Scientist: How does a nanobody grip helices that mix exposed aromatic and aliphatic side chains with charged ones? The target is a Brassica reverse transcriptase zinc-binding domain-containing protein.

Target: MHPESRNHLFFDCAFSFELWSRLSTRCCLAPVSSWEQTVAQMGSLRGGKAVTLISLLVWQATLYWIWNERNGRIHARPFRTVGVIYKAIDHQIRNKISSFRDTSPSLSSKMMQQWFSTA

Starting nanobody: EVQLLESGGGLVQAGDSLRLSCAASGRTFPDYISGWFRQAPGKEREFVAAISEFFDSTYYADSVKGRFTISRDNAKNTVYLQMNSLKPEDTAIYYCAALVLDDGDDDDLTKLSLYWGQGTQVTVSS

Computed backbone of the complex, before any changes:
Amino acid sequence: MHPESRNHLFFDCAFSFELWSRLSTRCCLAPVSSWEQTVAQMGSLRGGKAVTLISLLVWQATLYWIWNERNGRIHARPFRTVGVIYKAIDHQIRNKISSFRDTSPSLSSKMMQQWFSTA
Amino acid sequence: EVQLLESGGGLVQAGDSLRLSCAASGRTFPDYISGWFRQAPGKEREFVAAISEFFDSTYYADSVKGRFTISRDNAKNTVYLQMNSLKPEDTAIYYCAALVLDDGDDDDLTKLSLYWGQGTQVTVSS
Repeated sequence: MHPESRNHLFFDCAFSFELWSRLSTRCCLAPVSSWEQTVAQMGSLRGGKAVTLISLLVWQATLYWIWNERNGRIHARPFRTVGVIYKAIDHQIRNKISSFRDTSPSLSSKMMQQWFSTA
Repeated sequence: EVQLLESGGGLVQAGDSLRLSCAASGRTFPDYISGWFRQAPGKEREFVAAISEFFDSTYYADSVKGRFTISRDNAKNTVYLQMNSLKPEDTAIYYCAALVLDDGDDDDLTKLSLYWGQGTQVTVSS
């Protein structure tokens, strides 16, 4: 079985792949479309929980915005550029990291430091 | 370690509804994405639906959008797939999958794992 056939490709058009490539590079991930390959890469990252959570957040935010943009195009709305969506994802990541301050302030600080270091 | 057990499959008529359940055992939530995939005879496994904890959002394949609803009950550690207006084309083995961050108390032992259930058969006769 071809590895990609198990996980349905979410990033197989040029638009989606460009967006994922920019964001995955910030997480030291190769921009692959397979869910299993992406999870395996995240499991190999050094840096512990903060690095792993950022990678997971970025992947989920990218999935969210690709599917949200795809729904907008199906309903004939004007589509957004990769750059616009990239900035929206960056803002969303920062907000989510900040939301950990009440429960895990040390983790939130480590995550924010890591995210800014790749800007 | 997490084990996923699907239930709720069966034989139904076109137009009927079914609700699939995926119960997780072990320590899991809240930091994961869960979903459903399906594989019909002679076809590749395909994405059906997913739910994300980080963004409180759901995603659906075009073929099921408007008919299927994914949801989660964190108190029961269970993910559901409500399948309405079933068609013969929905016949497949349905697999639950969950992405779990197993972090214990030690950041150095954090690991990310993808778990799959054994599958539950859904058969829709015309």

Colleague: It must cover greasy surface without stranding polar groups away from water. Every structure and effect on binding here comes from a prediction model, not from measurement. Numbering is sequential along each chain; edited residues are the binder's, and the residues they touch are the target's.

Scientist: S57 in CDR2 touches Y64, and L112 in CDR3 touches M42. Does S57Y/L112Q send binding up, down or flat?

Colleague: Far down, by prediction, so the start remains the working design. The mutant cannot be placed reliably. Polar glutamine may suit methionine poorly, but either edit could be responsible.

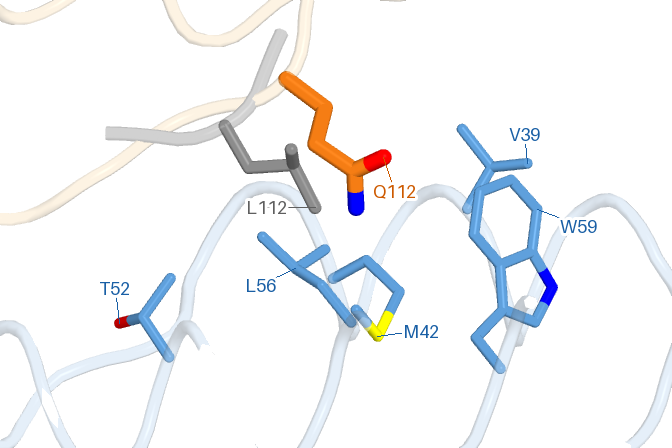
L112Q near target M42 and L56, with the old side chain gray, the new one orange and target residues blue. Each close-up shows one of several predicted models, with close polar atoms joined by dashes; some don't hold up in repeat predictions, and the text doesn't count them.

Scientist: F55 lies against Q60, A61 and Q92, while L109 has no lasting partner. How does F55E/L109D change affinity?

Colleague: It is predicted to raise it, and this becomes the working design. E55 meets Y64, D109 stays free, and binder F54 gains A61, Y64 and Q92 while losing K96. Removing one ring may make room for its neighbour.

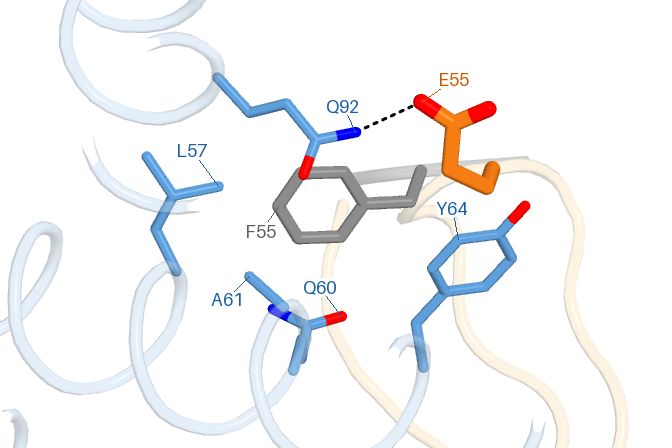
F55E near target Q60, A61, Y64 and Q92.

Scientist: F54 now covers Q60, A61, Y64 and Q92, and S57 grazes Y64. Is F54W/S57K a stronger binder, weaker, or unchanged?

Colleague: Weaker in the model, so it is dropped. W54 adds L57, I93 and K96, and K57 lies along Y64 and W67, hydrogen-bonding to N68. These contacts don't explain the loss.

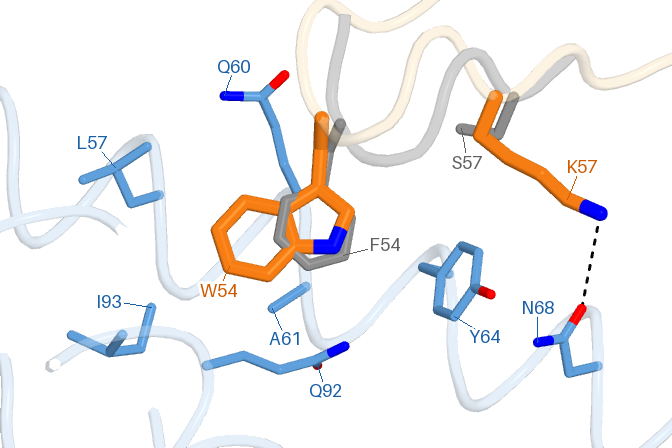
F54W/S57K near target Q60, Y64, N68 and I93.

Scientist: E55 rests on Y64, which S57 skims. Which way does E55Y/S57N shift affinity?

Colleague: Downward, as computed, so neither edit stays. Both new residues touch Y64, and Y55 reaches Q92, but binder F54 loses Y64. A ring at 55 may again crowd it.

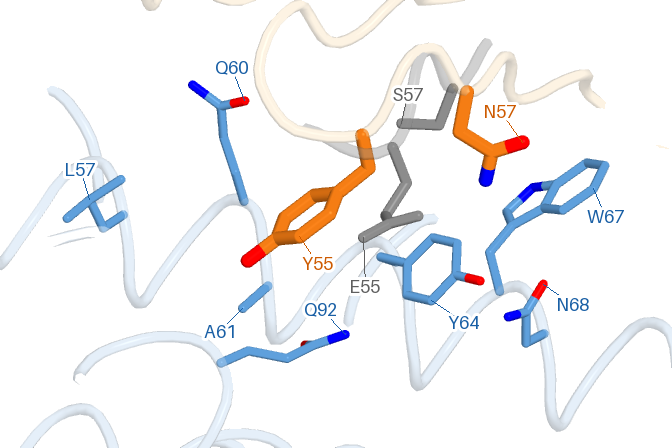
E55Y/S57N near target Y64 and Q92.

Scientist: E53 brushes Q60, L99 meets V39 and W59, and L112 sits among M42, T52 and L56. Is the effect of E53Q/L99Y/L112D positive, negative or null?

Colleague: Strongly negative in prediction, and the mutant is discarded. No trustworthy complex emerges. Burying aspartate among hydrophobic residues is plausibly costly, though tyrosine's bulk could also matter.

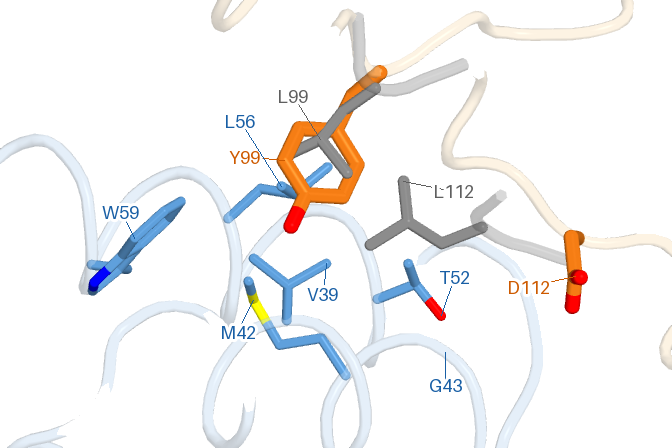
L99Y/L112D laid onto the earlier design's pose, near target V39, M42, L56 and W59.

Scientist: With E55 still on Y64 and L112 on M42, T52 and L56, is binding up, down or flat for E55Q/L112V?

Colleague: Up, the model says, and both edits join the working design. Q55 keeps Y64. The binder shifts, and V112 nestles against M42, G43, L45 and L56, with backbone hydrogen bonds to L45 and R46. Binder framework residues F37 and R45 reach E36, the latter through a salt bridge. The shorter valine may let the loop approach more closely.

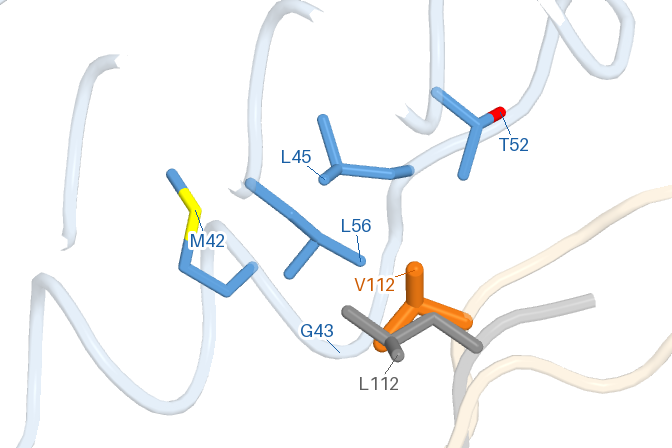
L112V near target M42, G43, L45 and L56.

Scientist: F54 contacts L57, Q60, A61 and Y64, and D108 grazes G48. What does F54I/D108N do to affinity?

Colleague: It is expected to leave it about unchanged, so the working design stands. I54 keeps only L57, and N108 skims G47 and G48. Binder Q55 gains Q60 and a hydrogen bond to Q92, perhaps compensating for the ring.

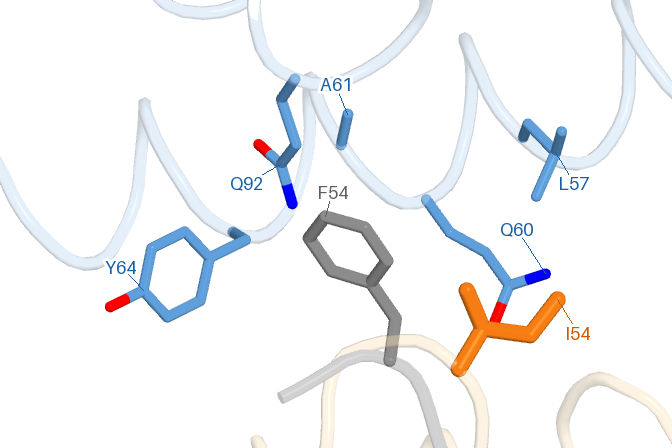
F54I near target L57, Q60, A61 and Y64.

Scientist: Y59 lies among W35, L63, Y64 and W67, hydrogen-bonding to Y64's backbone, while D108 brushes G48. Where does Y59K/D108I belong: stronger, weaker or no change?

Colleague: Much weaker, as modelled, and it is set aside. K59 keeps only Y64 and W67, I108 skims G47 and G48, and binder F37 and R45 lose E36. Lysine probably cannot replace a broad ring in this hydrophobic cluster.

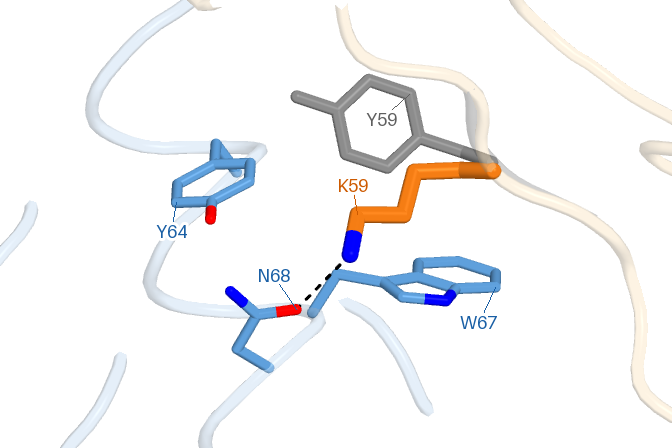
Y59K near target Y64, W67 and N68, with the old binder laid onto the new pose.

Scientist: T110 touches G48, K49 and T52, and S113 just reaches G43. In which direction does T110V/S113N move affinity?

Colleague: Neither; predicted affinity is similar, and the edits aren't kept. V110 retains K49 and T52 and bonds backbone to backbone with G47, while N113 stays marginal. Binder V112 loses its bond to R46, possibly cancelling the gain.

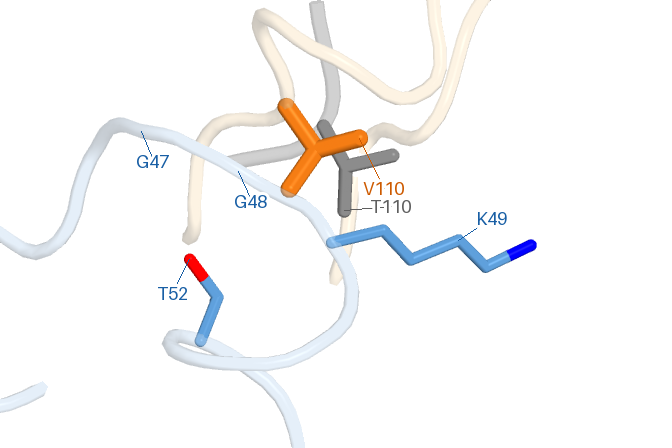
T110V near target G47, G48, K49 and T52.

Scientist: T58 grazes W67, and L114 leans on V39. Is T58S/L114V positive, negative or null?

Colleague: Roughly null in the model, so nothing carries forward. S58 has no stable partner and V114 still meets V39, although binder V112 loses L45. A smaller hydrophobic residue seems sufficient at 114.

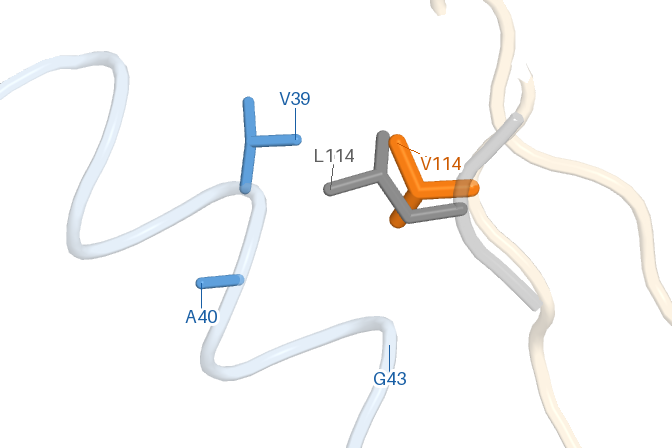
L114V near target V39, A40 and G43.

Scientist: Y59 occupies its aromatic cluster, and K111 lies along R46. Up, down or flat for Y59M/K111Y?

Colleague: Predicted binding goes down, and the working design holds. Y111 keeps R46, but M59 retains only L63 and W67. Being hydrophobic is apparently not enough without tyrosine's ring and hydroxyl.

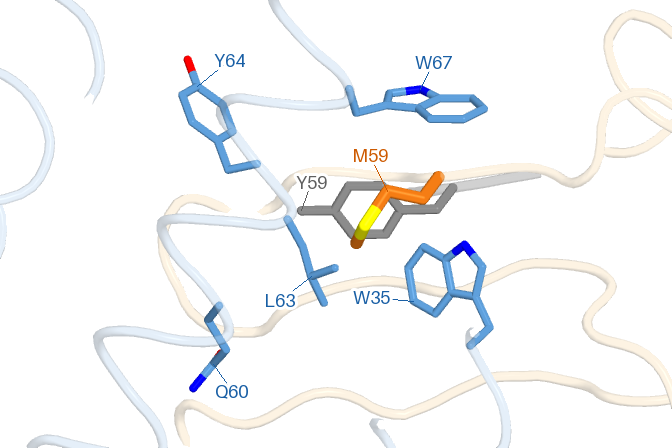
Y59M near target W35, L63, Y64 and W67.

Scientist: Y59P/D103N replaces that same tyrosine and an aspartate salt-bridged to K49. How does affinity respond?

Colleague: It is computed to fall, so both are left behind. P59 touches just L63 and W67, and neutral N103 hardly reaches K49. Losing either the ring or the charge pair could account for it.

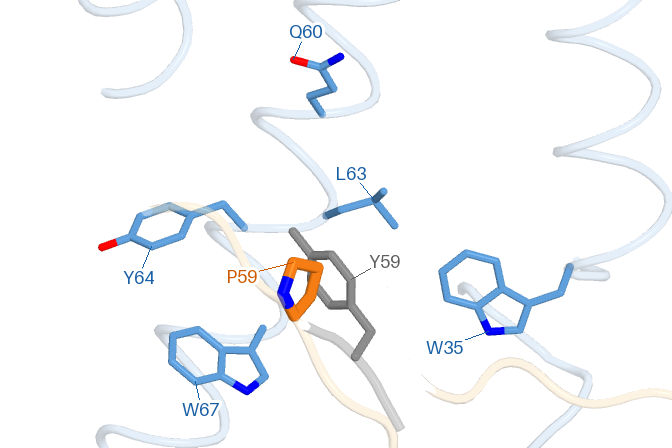
Y59P near target W35, L63, Y64 and W67.

Scientist: Y59S/L101V changes the cluster's tyrosine and a leucine resting on T52. Stronger, weaker or no change?

Colleague: Weaker by prediction, and not adopted. S59 reaches only W67, while V101 moves to L53. Serine has a hydroxyl but is probably too short to span the cluster.

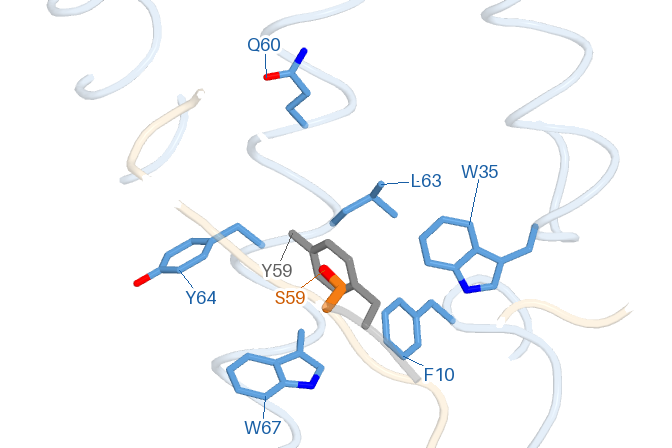
Y59S near target W35, L63, Y64 and W67.

Scientist: Y32 in CDR1 skims Q60, S57 skims Y64, and V112 holds M42, G43, L45 and L56. Which way does Y32K/S57I/V112I push affinity?

Colleague: Downward in the model, leaving the working design in place. K32 remains peripheral and I57 meets Y64. I112 returns to leucine's partners, M42, T52 and L56, without the backbone bonds, and binder F37 and R45 lose E36. That suggests a size limit at 112, though the edits aren't separated.

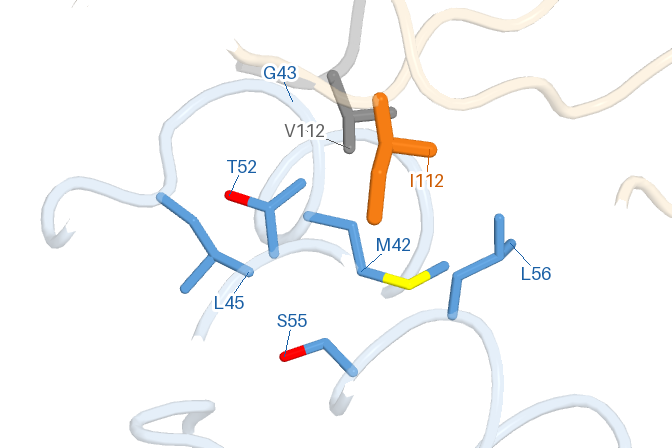
V112I near target M42, L45, T52 and L56.

Scientist: I33 touches W59, Q55 touches Y64, and T110 meets G48, K49 and T52. Is I33F/Q55E/T110L positive, negative or null?

Colleague: Positive for predicted affinity, and it becomes the working design. F33 spans W35, W59 and Q60. E55 keeps Y64, hydrogen-bonds to Q92 and forms a salt bridge with K96. L110 covers K49, T52 and L53, with a backbone bond to G47. Binder D103 loses its bridge to K49, but fuller hydrophobic cover and the new charge pair may together outweigh that.

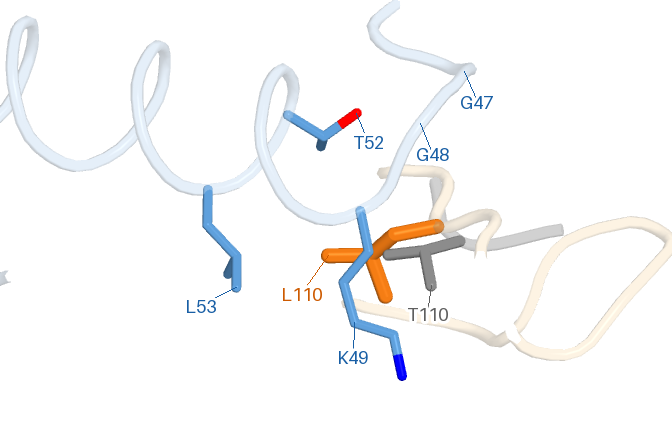
T110L near target G47, K49, T52 and L53.

Scientist: Which design is best overall?

Colleague: That one, carrying I33F/F55E/L109D/T110L/L112V. It is predicted to bind far better than the start, with a confidently modelled interface.

Final nanobody: EVQLLESGGGLVQAGDSLRLSCAASGRTFPDYFSGWFRQAPGKEREFVAAISEFEDSTYYADSVKGRFTISRDNAKNTVYLQMNSLKPEDTAIYYCAALVLDDGDDDDDLKVSLYWGQGTQVTVSS

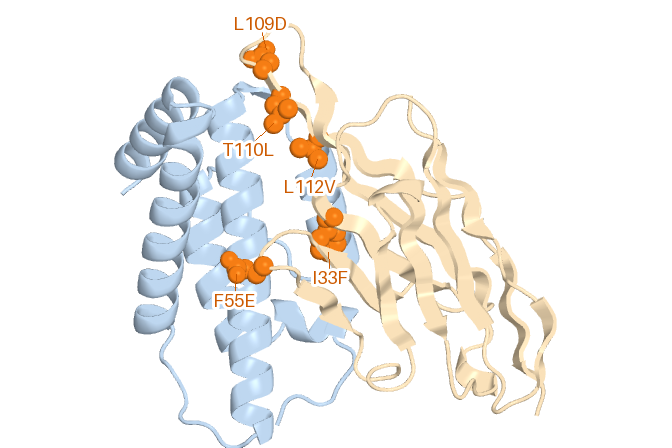
The whole final complex, target pale blue and binder pale orange, with side chains that differ from the start as orange spheres.

Scientist: So what does this target want from a binder?

Colleague: Edits always come grouped, so individual preferences are inferred. The predictions favor tyrosine at 59 against target W35, L63, Y64 and W67, and a compact valine at 112 beside target M42 and L45. They also favor phenylalanine at 33 against the target's tryptophans, leucines at 99 and 110, and glutamate or glutamine at 55 next to a hydrophobic residue at 54. They argue against replacing Y59, putting polar or larger residues at 112, or having a ring at 55. Every mutant that enlarges S57 also fares worse, even when it adds contacts.